# Nanobody design against a KOW domain-containing protein from Rhodospirillales

Target sequence: MITAASFRVGDRVTVHSGQSGPQAIATVERFTHDKRCMVLSDGTEWRADGRRQWGFRGSFYKGPVVEPIAEGDEDHVSKRRGIGALRKFADGLTMDSPLSGEALRRILDAVDREKAAVGGESATNT

Starting nanobody (VHH), numbered sequentially along the chain: EVQLVESGGGVVQPGGSLRLSCVASRILFWIEDIAWYRQTPGNQRDWLATILDDDTTNYADSVKGRFTVSRDNAKNTVYLQMNSLRPEDTALYYCRDLLFDYWGQGTLVTVSS

Predicted complex (target, then binder):
């Protein structure tokens, strides 16, 4: 349930988009239009309750909303962006890359280490 | 730990131009949603401009038309081009990663006649 949140300047918030969940993290920077609207650190403008983005015209899909940041939101957004970044990195590799074969092997070793850590066999306070 | 590093500040005359740069301290940290702020003594940091991971840009009214934010993905660098500088633009300028809330140390811009 999206509450009629009382956002304040400095609040960290999550921008949710459609069916995909958290898309971005931002901070409330200021209010405009006699405090009926708010501007976020990403430059977007919203109704002060976060329910409607200024200029949004989508009737085909549910529009984006702003909610107070919740546990797990940073990780969710980070994961989405990390997946994209890894794909972009891999797509950009050619034989002209300055990364040596040894460097690429070390990257693959790091991938293997992370996959093993998902199994929880050597969990640590990291 | 990731830190952002601003550079390019300096002293310029009114009407002049400067280009600020923002990079991450680690080469594997991919900077994505970056906002620029500035701060004068005794005041809160003011948001100026943002560039998102899809290169969408947004500007505060106070700088629209004079400042341009851009990205060079090959260098993993975000720039703030500041034109038609005024004495009121004198401030410490910061870049900020919006996802992880990382800030730089700031770079000083002084506009004086």
């Amino acid at each position: 349930m999206i509450t009629a949140a009382s956002f304040r300047v400095g609040d960290r918030v999550t921008v949710h988009s459609g069916q995909s969940g958290p898309q971005a993290i931002a901070t409330v920077e200021r209010f405009t239009h006699d405090k009926r609207c708010m501007v976020l650190s990403d430059g977007t403008e919203w109704r002060a309750d976060g329910r409607r983005q200024w200029g949004f015209r989508g009737s085909f899909y549910k529009g984006p909303v702003v909610e107070p940041i919740a546990e797990g939101d940073e990780d969710h957004v980070s994961k989405r962006r990390g997946i994209g970044a890894l794909r972009k990195f891999a797509d950009g590799l050619t034989m002209d890359s300055p990364l040596s074969g040894e460097a690429l092997r070390r990257i693959l070793d790091a991938v293997d280490r992370e996959k093993a850590a998902v199994g929880g066999e050597s969990a640590t306070n990291t | 730990e990731v830190q952002l590093v601003e550079s390019g500040g300096g002293v310029v005359q009114p009407g002049g131009s400067l280009r600020l740069s923002c990079v991450a301290s680690r080469i594997l940290f991919w900077i994505e949603d970056i906002a620029w702020y500035r701060q004068t003594p005794g005041n809160q940091r003011d948001w100026l401009a943002t560039i998102l991971d899809d290169d969408t840009t947004n500007y505060a009214d106070s700088v629209k038309g004079r400042f341009t934010v851009s990205r060079d993905n090959a260098k993993n660098t975000v720039y703030l081009q500041m034109n038609s500088l005024r004495p009121e633009d004198t401030a410490l300028y910061y870049c900020r990663d919006l996802l992880f809330d990382y800030w730089g140390q700031g770079t000083l811009v002084t506009v004086s006649s």

All structures and binding effects described here were predicted by computer, and none was measured.

## The CDR loops and their target contacts

The p.Asp33Trp + p.Asn58Leu mutant was assessed against the running best, at this point the starting design, and its predicted binding was judged worse. In the binder, Asp33 of CDR1 had formed a salt bridge with the target's helical Arg81. Asn58 of CDR2 had hydrogen-bonded to the backbone of target Asp42 and rested against Gly43. Neither new side chain could supply the polar interaction it replaced, a plausible reason for the decline. The mutant could not be placed reliably on the target, and the cost could not be assigned to either replacement. Both were dropped.

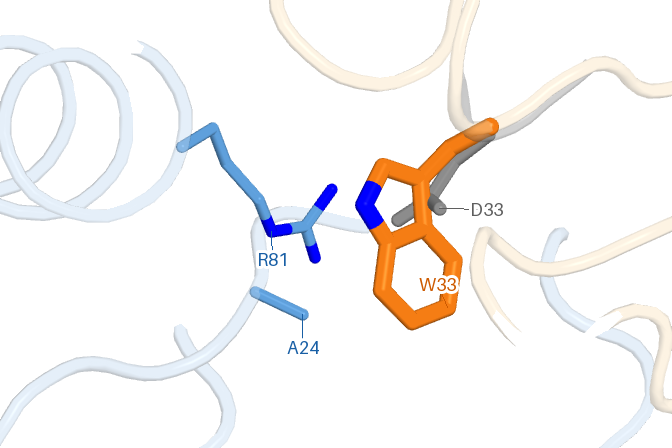
The p.Asp33Trp replacement near target Ala24 and Arg81, with the mutant laid onto the earlier design's pose; in the close-ups, old side chains are gray, new ones orange and target residues blue. In every panel, a dashed line is a polar contact in that particular model; the discussion ignores those that don't recur across predictions.

The CDR3 pair p.Leu98Asp + p.Phe100Tyr likely made the binder neither tighter nor looser than the running best. Binder Leu98 had lain against the target's Ser41–Asp42 loop, and Phe100 against its helical Ser78. The mutant adopted a different pose, in which Asp98 hydrogen-bonded to target Tyr61 and packed against Tyr61 and Pro64, while Tyr100 only grazed target Arg52. Because the binder had moved, the tie said little about how either residue suited the original site. The starting design was retained.

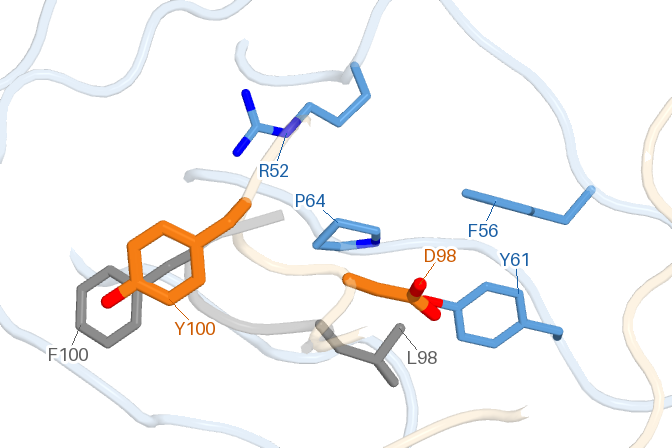
The p.Leu98Asp + p.Phe100Tyr replacements with target Arg52, Phe56, Tyr61 and Pro64, the old binder laid onto the new pose.

In mutant p.Leu52Ile + p.Leu99Trp, predicted target binding was diminished. Binder Leu52, in CDR2, had made only a glancing contact with target Asp42. Leu99, in CDR3, had been much more involved: its backbone hydrogen-bonded to target Arg12, and its side chain sat between the target's strand residue Ile25 and helix residues Val77 and Ser78. An indole may have been too large for that space, but no dependable pose emerged, and a contribution from Ile52 could not be excluded. Neither replacement was kept.

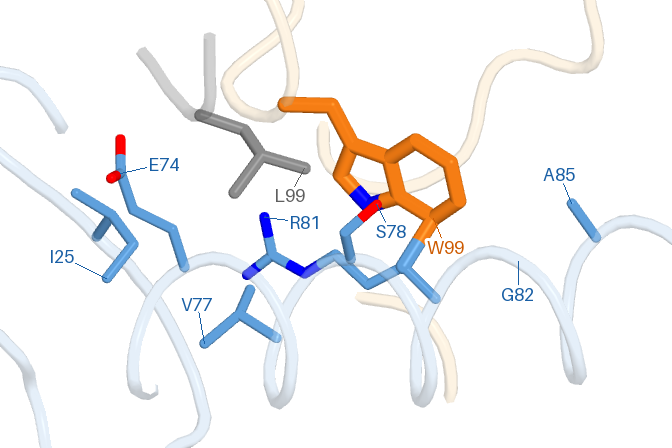
The p.Leu99Trp replacement with target Ile25 and helix residues including Val77, Ser78 and Arg81.

## CDR1 beside the target helix

Once p.Glu32Arg was in the sequence, predicted affinity was far higher than that of the running best. Binder Glu32 had packed against target Arg81 and formed a salt bridge with it, whereas Arg32 scarcely reached that residue. The new contacts appeared in CDR3: the backbone of binder Leu98 hydrogen-bonded to target Arg12, and both Leu99 and Phe100 packed against target Glu74.

Charge pairing alone would have suggested the opposite result. One reading was that the glutamate had held the binder in a slightly less favorable position, and that removing it let CDR3 settle against the target. This mutant became the running best.

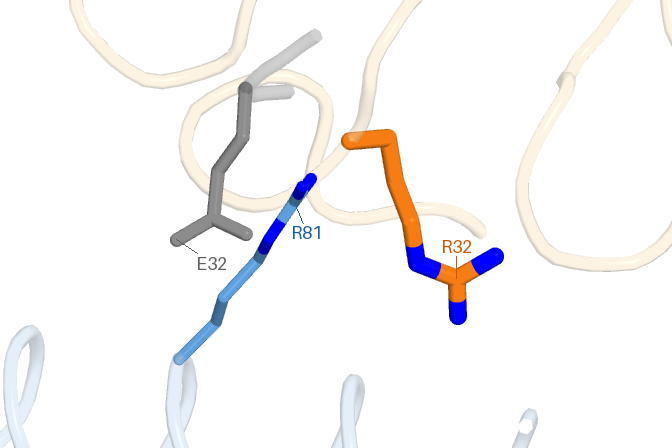
The p.Glu32Arg replacement beside target Arg81.

At the same position, p.Arg32Trp was predicted to be neutral for binding relative to the running best. The tryptophan packed against target Arg81 and Gly82, making more contact with the helix than the arginine had, while binder Leu52 lost its packing against target Asp42. That two such different side chains performed alike suggested that the earlier gain owed more to removing glutamate than to adding positive charge. Arg32 stayed.

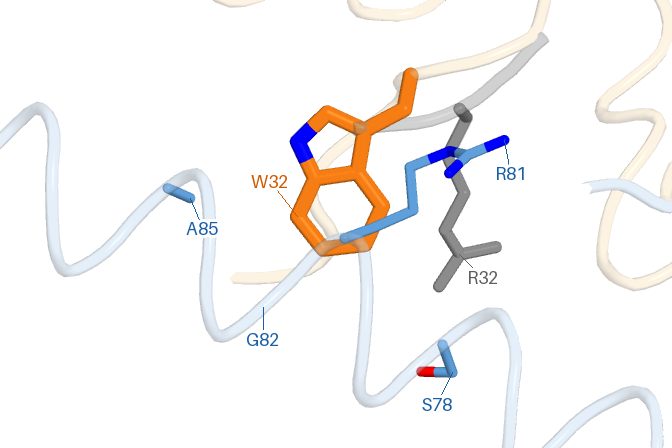
The p.Arg32Trp replacement with target Ser78, Arg81, Gly82 and Ala85.

## CDR3 and CDR1 along the helix

Placing p.Phe100Tyr in the binder produced tighter predicted binding than the running best. This time the replacement was made alone, on the Arg32 background. Tyr100 packed against target Glu74 and Ser78 just as the phenylalanine had, so the contacts did not explain the gain. A hydroxyl may simply have suited this polar stretch of the target helix, which includes Glu74 and Asp75, better than a bare ring did. The replacement was carried forward.

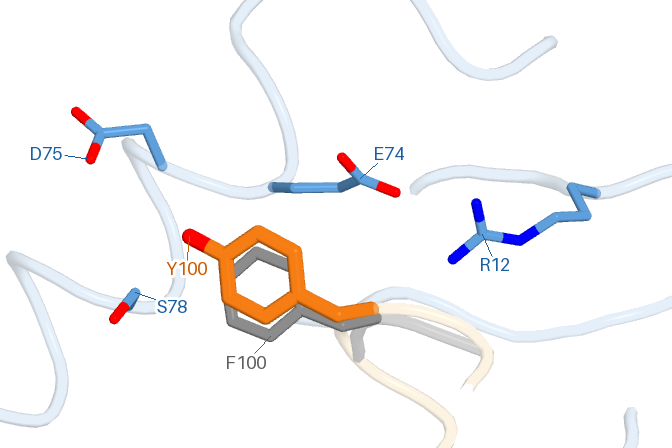
The p.Phe100Tyr replacement with target Arg12, Glu74, Asp75 and Ser78.

The p.Ile31Leu + p.Asp101Asn mutant was compared with the running best, and its modelled binding was judged better. In CDR1, Ile31 had only brushed target Arg81 and Ala85. Leu31 packed against both and added a hydrogen bond from its backbone to Arg81, perhaps because moving the side-chain branch away from the backbone allowed a closer approach. In CDR3, Asn101 lay against target Arg12 as the aspartate had, now without a negative charge. Binder Tyr100 gave up its contact with target Ser78.

The visible gains were at position 31, but neither replacement was tested alone, so the credit belonged to the pair. Both entered the running best.

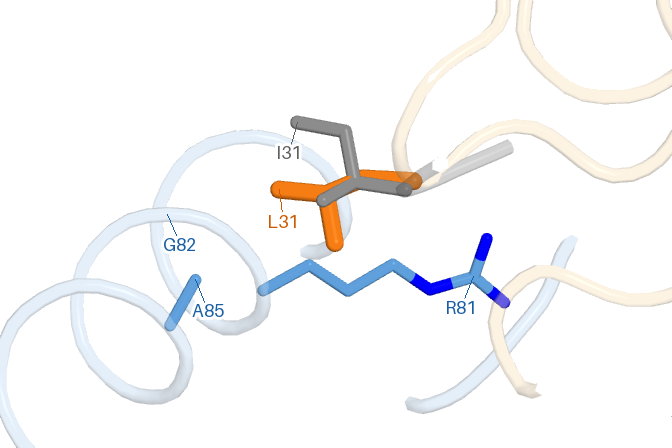
The p.Ile31Leu replacement with target Arg81, Gly82 and Ala85.

## CDR3 between strand, loop and helix

The p.Leu99Tyr replacement likely made the binder far looser than the running best. Binder Leu99 had been nestled among target Ile25, Glu74, Val77 and Ser78, with its backbone bonded to Arg12. The tyrosine mutant yielded no trustworthy pose, so its contacts could not be read. Along with the earlier mutant containing Trp99, it suggested that this partly hydrophobic space accepted a compact aliphatic side chain much more readily than a large, rigid ring. Leu99 was kept.

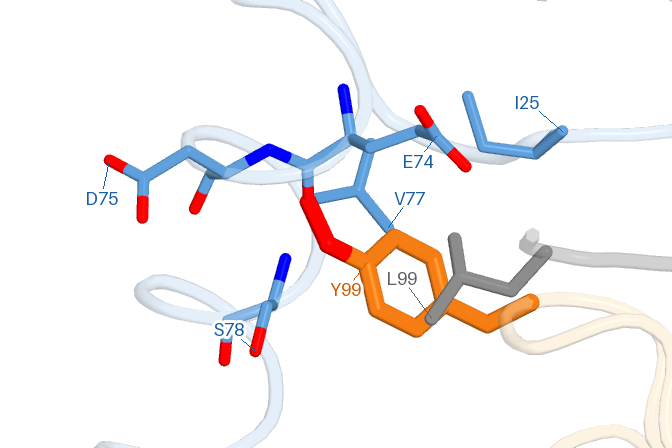
The p.Leu99Tyr replacement with target Ile25, Glu74, Asp75, Val77 and Ser78.

In mutant p.Tyr100Asn, computed target binding was preserved at about the level of the running best. In that design, binder Tyr100 packed against target Glu74 and hydrogen-bonded to Asp75. The shorter asparagine made only faint contact with target Arg12 and Glu74, and binder Leu99 lost its packing against target Ile25. The contacts did not account for the tie, though it implied that neither the ring nor the bond to Asp75 was essential, and that a small polar residue could serve. Tyr100 remained.

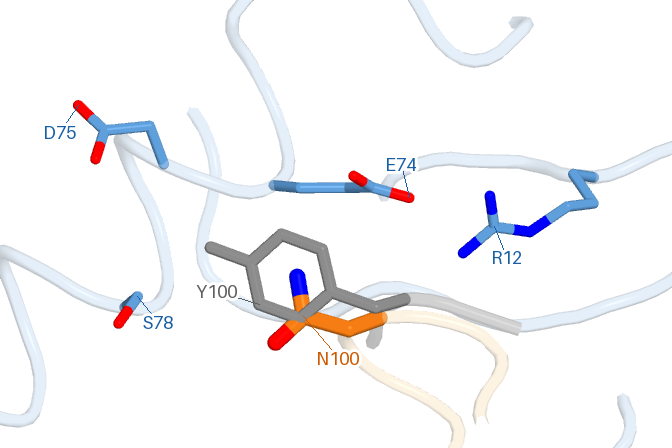
The p.Tyr100Asn replacement with target Arg12, Glu74, Asp75 and Ser78.

With p.Leu98Phe in the sequence, expected affinity was far lower than that of the running best. Binder Leu98 had packed against target Ser41 and Asp42 and bonded through its backbone to Arg12. The phenylalanine lay against target Ala26 and Ser41 instead, without that hydrogen bond.

The disturbance reached CDR1, where Trp30 left target Ala85 and Leu31 lost both its packing and its backbone bond with target Arg81. A new hydrogen bond from binder Tyr100 to target Ser78 did not compensate. The ring seemed to have shifted the binder enough to loosen its hold on the helix, and the mutant was discarded.

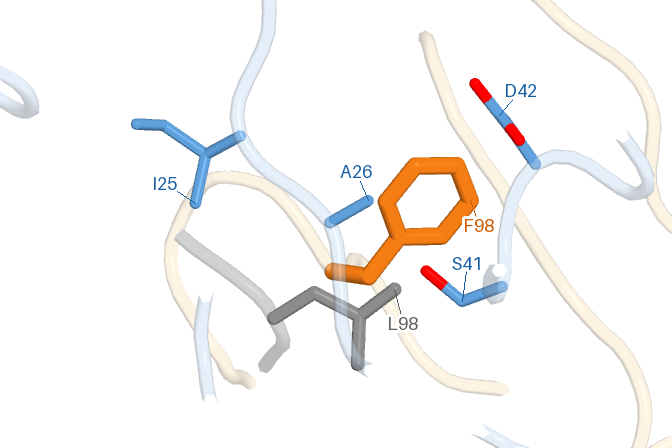
The p.Leu98Phe replacement with target Ile25, Ala26, Ser41 and Asp42.

The p.Leu98Ile replacement was predicted to be strongly unfavorable for binding relative to the running best. Isoleucine retained the backbone bond to target Arg12 but, like phenylalanine, packed against target Ala26 and Ser41 and no longer against Asp42. Binder Leu52 also lost contact with that aspartate. These changes were modest for so large a decline. Since isoleucine matches leucine in size and hydrophobicity, the inference was that side-chain shape mattered here, and that keeping the backbone bond was not enough. Leu98 stayed.

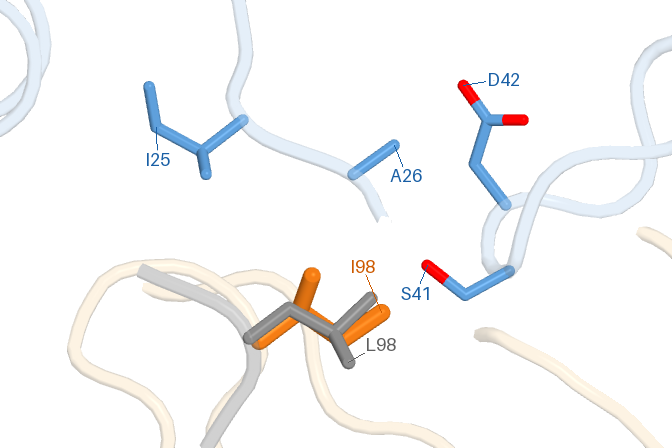
The p.Leu98Ile replacement with target Ile25, Ala26, Ser41 and Asp42.

Introducing p.Tyr100Trp produced far looser modelled binding than the running best. The tryptophan packed against target Glu74 and Ser78 but lacked the tyrosine's hydrogen bond to Asp75. That loss alone was an unlikely cause, because Asn100 had also gone without the bond. More telling was CDR1, where Trp30 again came away from target Ala85 and Leu31 lost its packing and backbone bond with target Arg81. The bulkier ring may have levered the binder away from that part of the helix. It was not adopted.

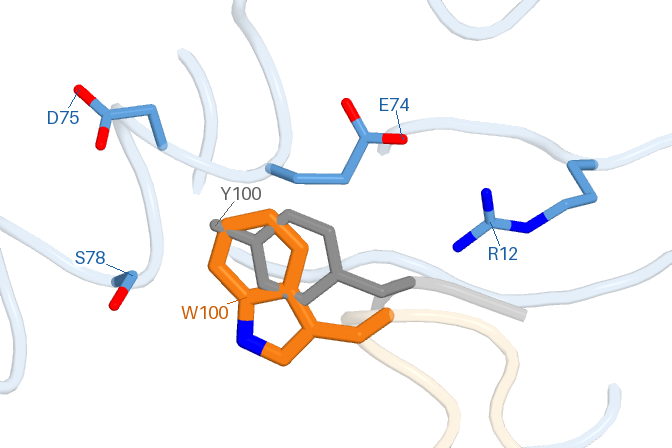
The p.Tyr100Trp replacement with target Arg12, Glu74, Asp75 and Ser78.

The p.Leu98Arg mutant was weighed against the running best, and its predicted binding was judged far worse. No convincing pose was found to compare with the leucine's packing on target Ser41 and Asp42 and its backbone bond to Arg12. Arginine might in principle have paired with Asp42, but a long, charged side chain probably fitted poorly in a site that had already proved sensitive to shape. Leu98 was again retained.

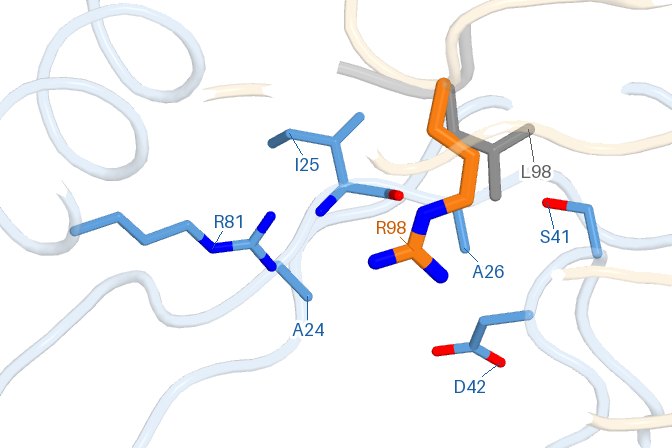
The p.Leu98Arg replacement near target Ala26, Ser41, Asp42 and Arg81, with the mutant laid onto the earlier design's pose.

## CDR2 at the Ser41–Asp42 loop

The p.Leu52His replacement likely made the binder looser than the running best. Histidine kept the leucine's packing against target Asp42 and added a hydrogen bond to that residue's backbone. At the same time, binder Asn58 lost its own bond to the Asp42 backbone. The new interaction therefore appeared to displace an existing one, possibly with poorer geometry or a greater cost in shedding water. Leu52 was kept.

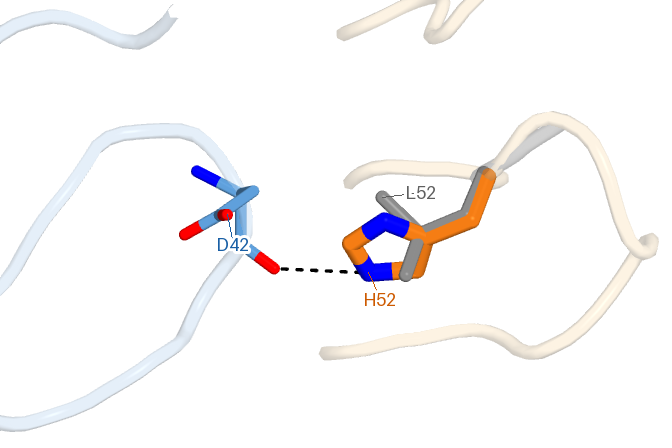
The p.Leu52His replacement beside target Asp42.

## CDR1 at Arg81 and Ala85

In mutant p.Asp33Asn, predicted target binding was diminished relative to the running best. The salt bridge from binder Asp33 to target Arg81 became a hydrogen bond, and binder Tyr100 regained its packing against target Ser78. Asparagine is nearly the same shape as aspartate, so the decline pointed to the value of the charge itself, consistent with the earlier mutant containing Trp33. The two neighboring acids had thus behaved differently: both paired with Arg81, but only the one at position 33 was worth keeping. Asp33 stayed.

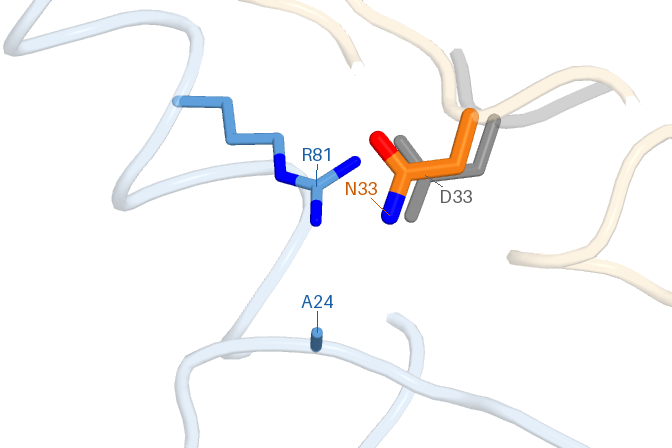
The p.Asp33Asn replacement with target Ala24 and Arg81.

Once p.Trp30Phe was in the sequence, computed affinity was essentially unchanged from the running best. Binder Phe30 rested on target Ala85 as the tryptophan had. The smaller ring was apparently enough to cover the alanine's methyl group. With no gain, Trp30 remained.

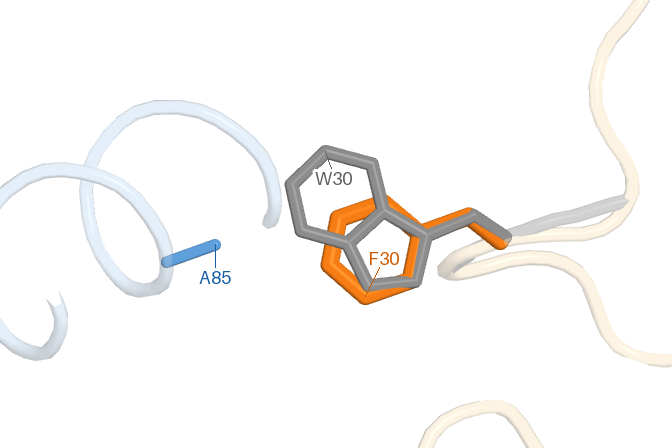
The p.Trp30Phe replacement beside target Ala85.

## The base of CDR3 on the target strand

The p.Arg96Tyr replacement was predicted to be highly unfavorable for binding relative to the running best. Binder Arg96 had formed a salt bridge with target Glu29 and a hydrogen bond with Thr27, although it also lay close to the like-charged target Arg12. Tyrosine removed that potential repulsion but lost both polar interactions, making only marginal contact with Arg12 and Thr27.

Elsewhere, binder Leu31 stopped packing against target Arg81, Leu98 picked up target Ala26, and Tyr100 exchanged its hydrogen bond to target Asp75 for one to Ser78. The arginine's links to the strand appeared to outweigh any repulsion and to help position the rest of the interface. Arg96 was retained.

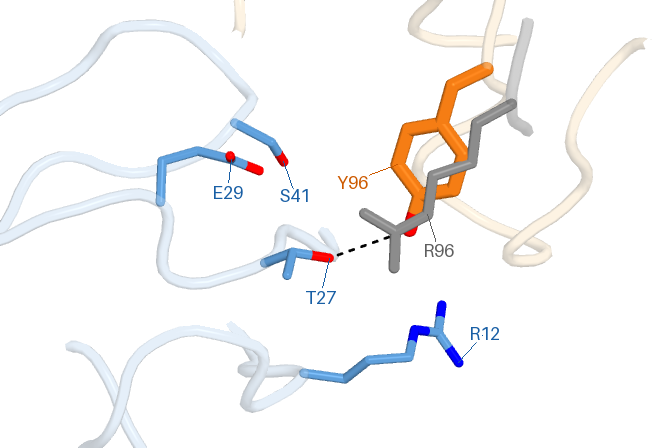
The p.Arg96Tyr replacement with target Arg12, Thr27, Glu29 and Ser41.

## The overall best design

The best design carried p.Ile31Leu + p.Glu32Arg + p.Phe100Tyr + p.Asp101Asn. It was predicted to bind far better than the starting nanobody, and its interface was modelled with confidence.

Final sequence: EVQLVESGGGVVQPGGSLRLSCVASRILFWLRDIAWYRQTPGNQRDWLATILDDDTTNYADSVKGRFTVSRDNAKNTVYLQMNSLRPEDTALYYCRDLLYNYWGQGTLVTVSS

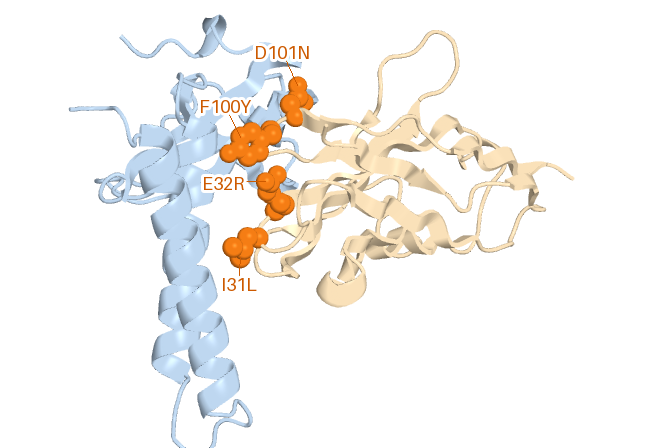
The whole final complex, with the target in pale blue, the binder in pale orange and the side chains that differ from the start as orange spheres.

## What the predictions favored at this target

The predictions favored a binder that held the target's strands, Ser41–Asp42 loop and helix together, with CDR3 at the center. Binder positions 96, 98 and 99 tolerated none of the single replacements tried. Position 96 called for arginine to engage target Thr27 and Glu29. Positions 98 and 99 called for leucines, the first against the loop and the second between target Ile25 and the helix, both bonded through their backbones to target Arg12.

Along the helix, the models favored aspartate at binder position 33 to pair with target Arg81, and a polar residue no larger than tyrosine at position 100. Leu31 and Asn101 were favored as a pair. Position 32 did equally well with arginine or tryptophan, and position 30 with tryptophan or phenylalanine.

Around the target loop, leucine was preferred to histidine at binder position 52, leaving Asn58 bonded to the Asp42 backbone. Binder Tyr37 bonded to target Glu29, Trp47 and Thr50 to the Ser41 backbone, and Asp53 formed another salt bridge with Arg81. These four were never varied, so their importance rested on modelled contacts alone.

The predictions argued against glutamate at binder position 32, loss of charge at 33 or 96, aromatic rings at 98 or 99, isoleucine or arginine at 98, and tryptophan at 100. Above all, they favored keeping CDR1 and CDR3 seated at the same time over gaining any single local contact.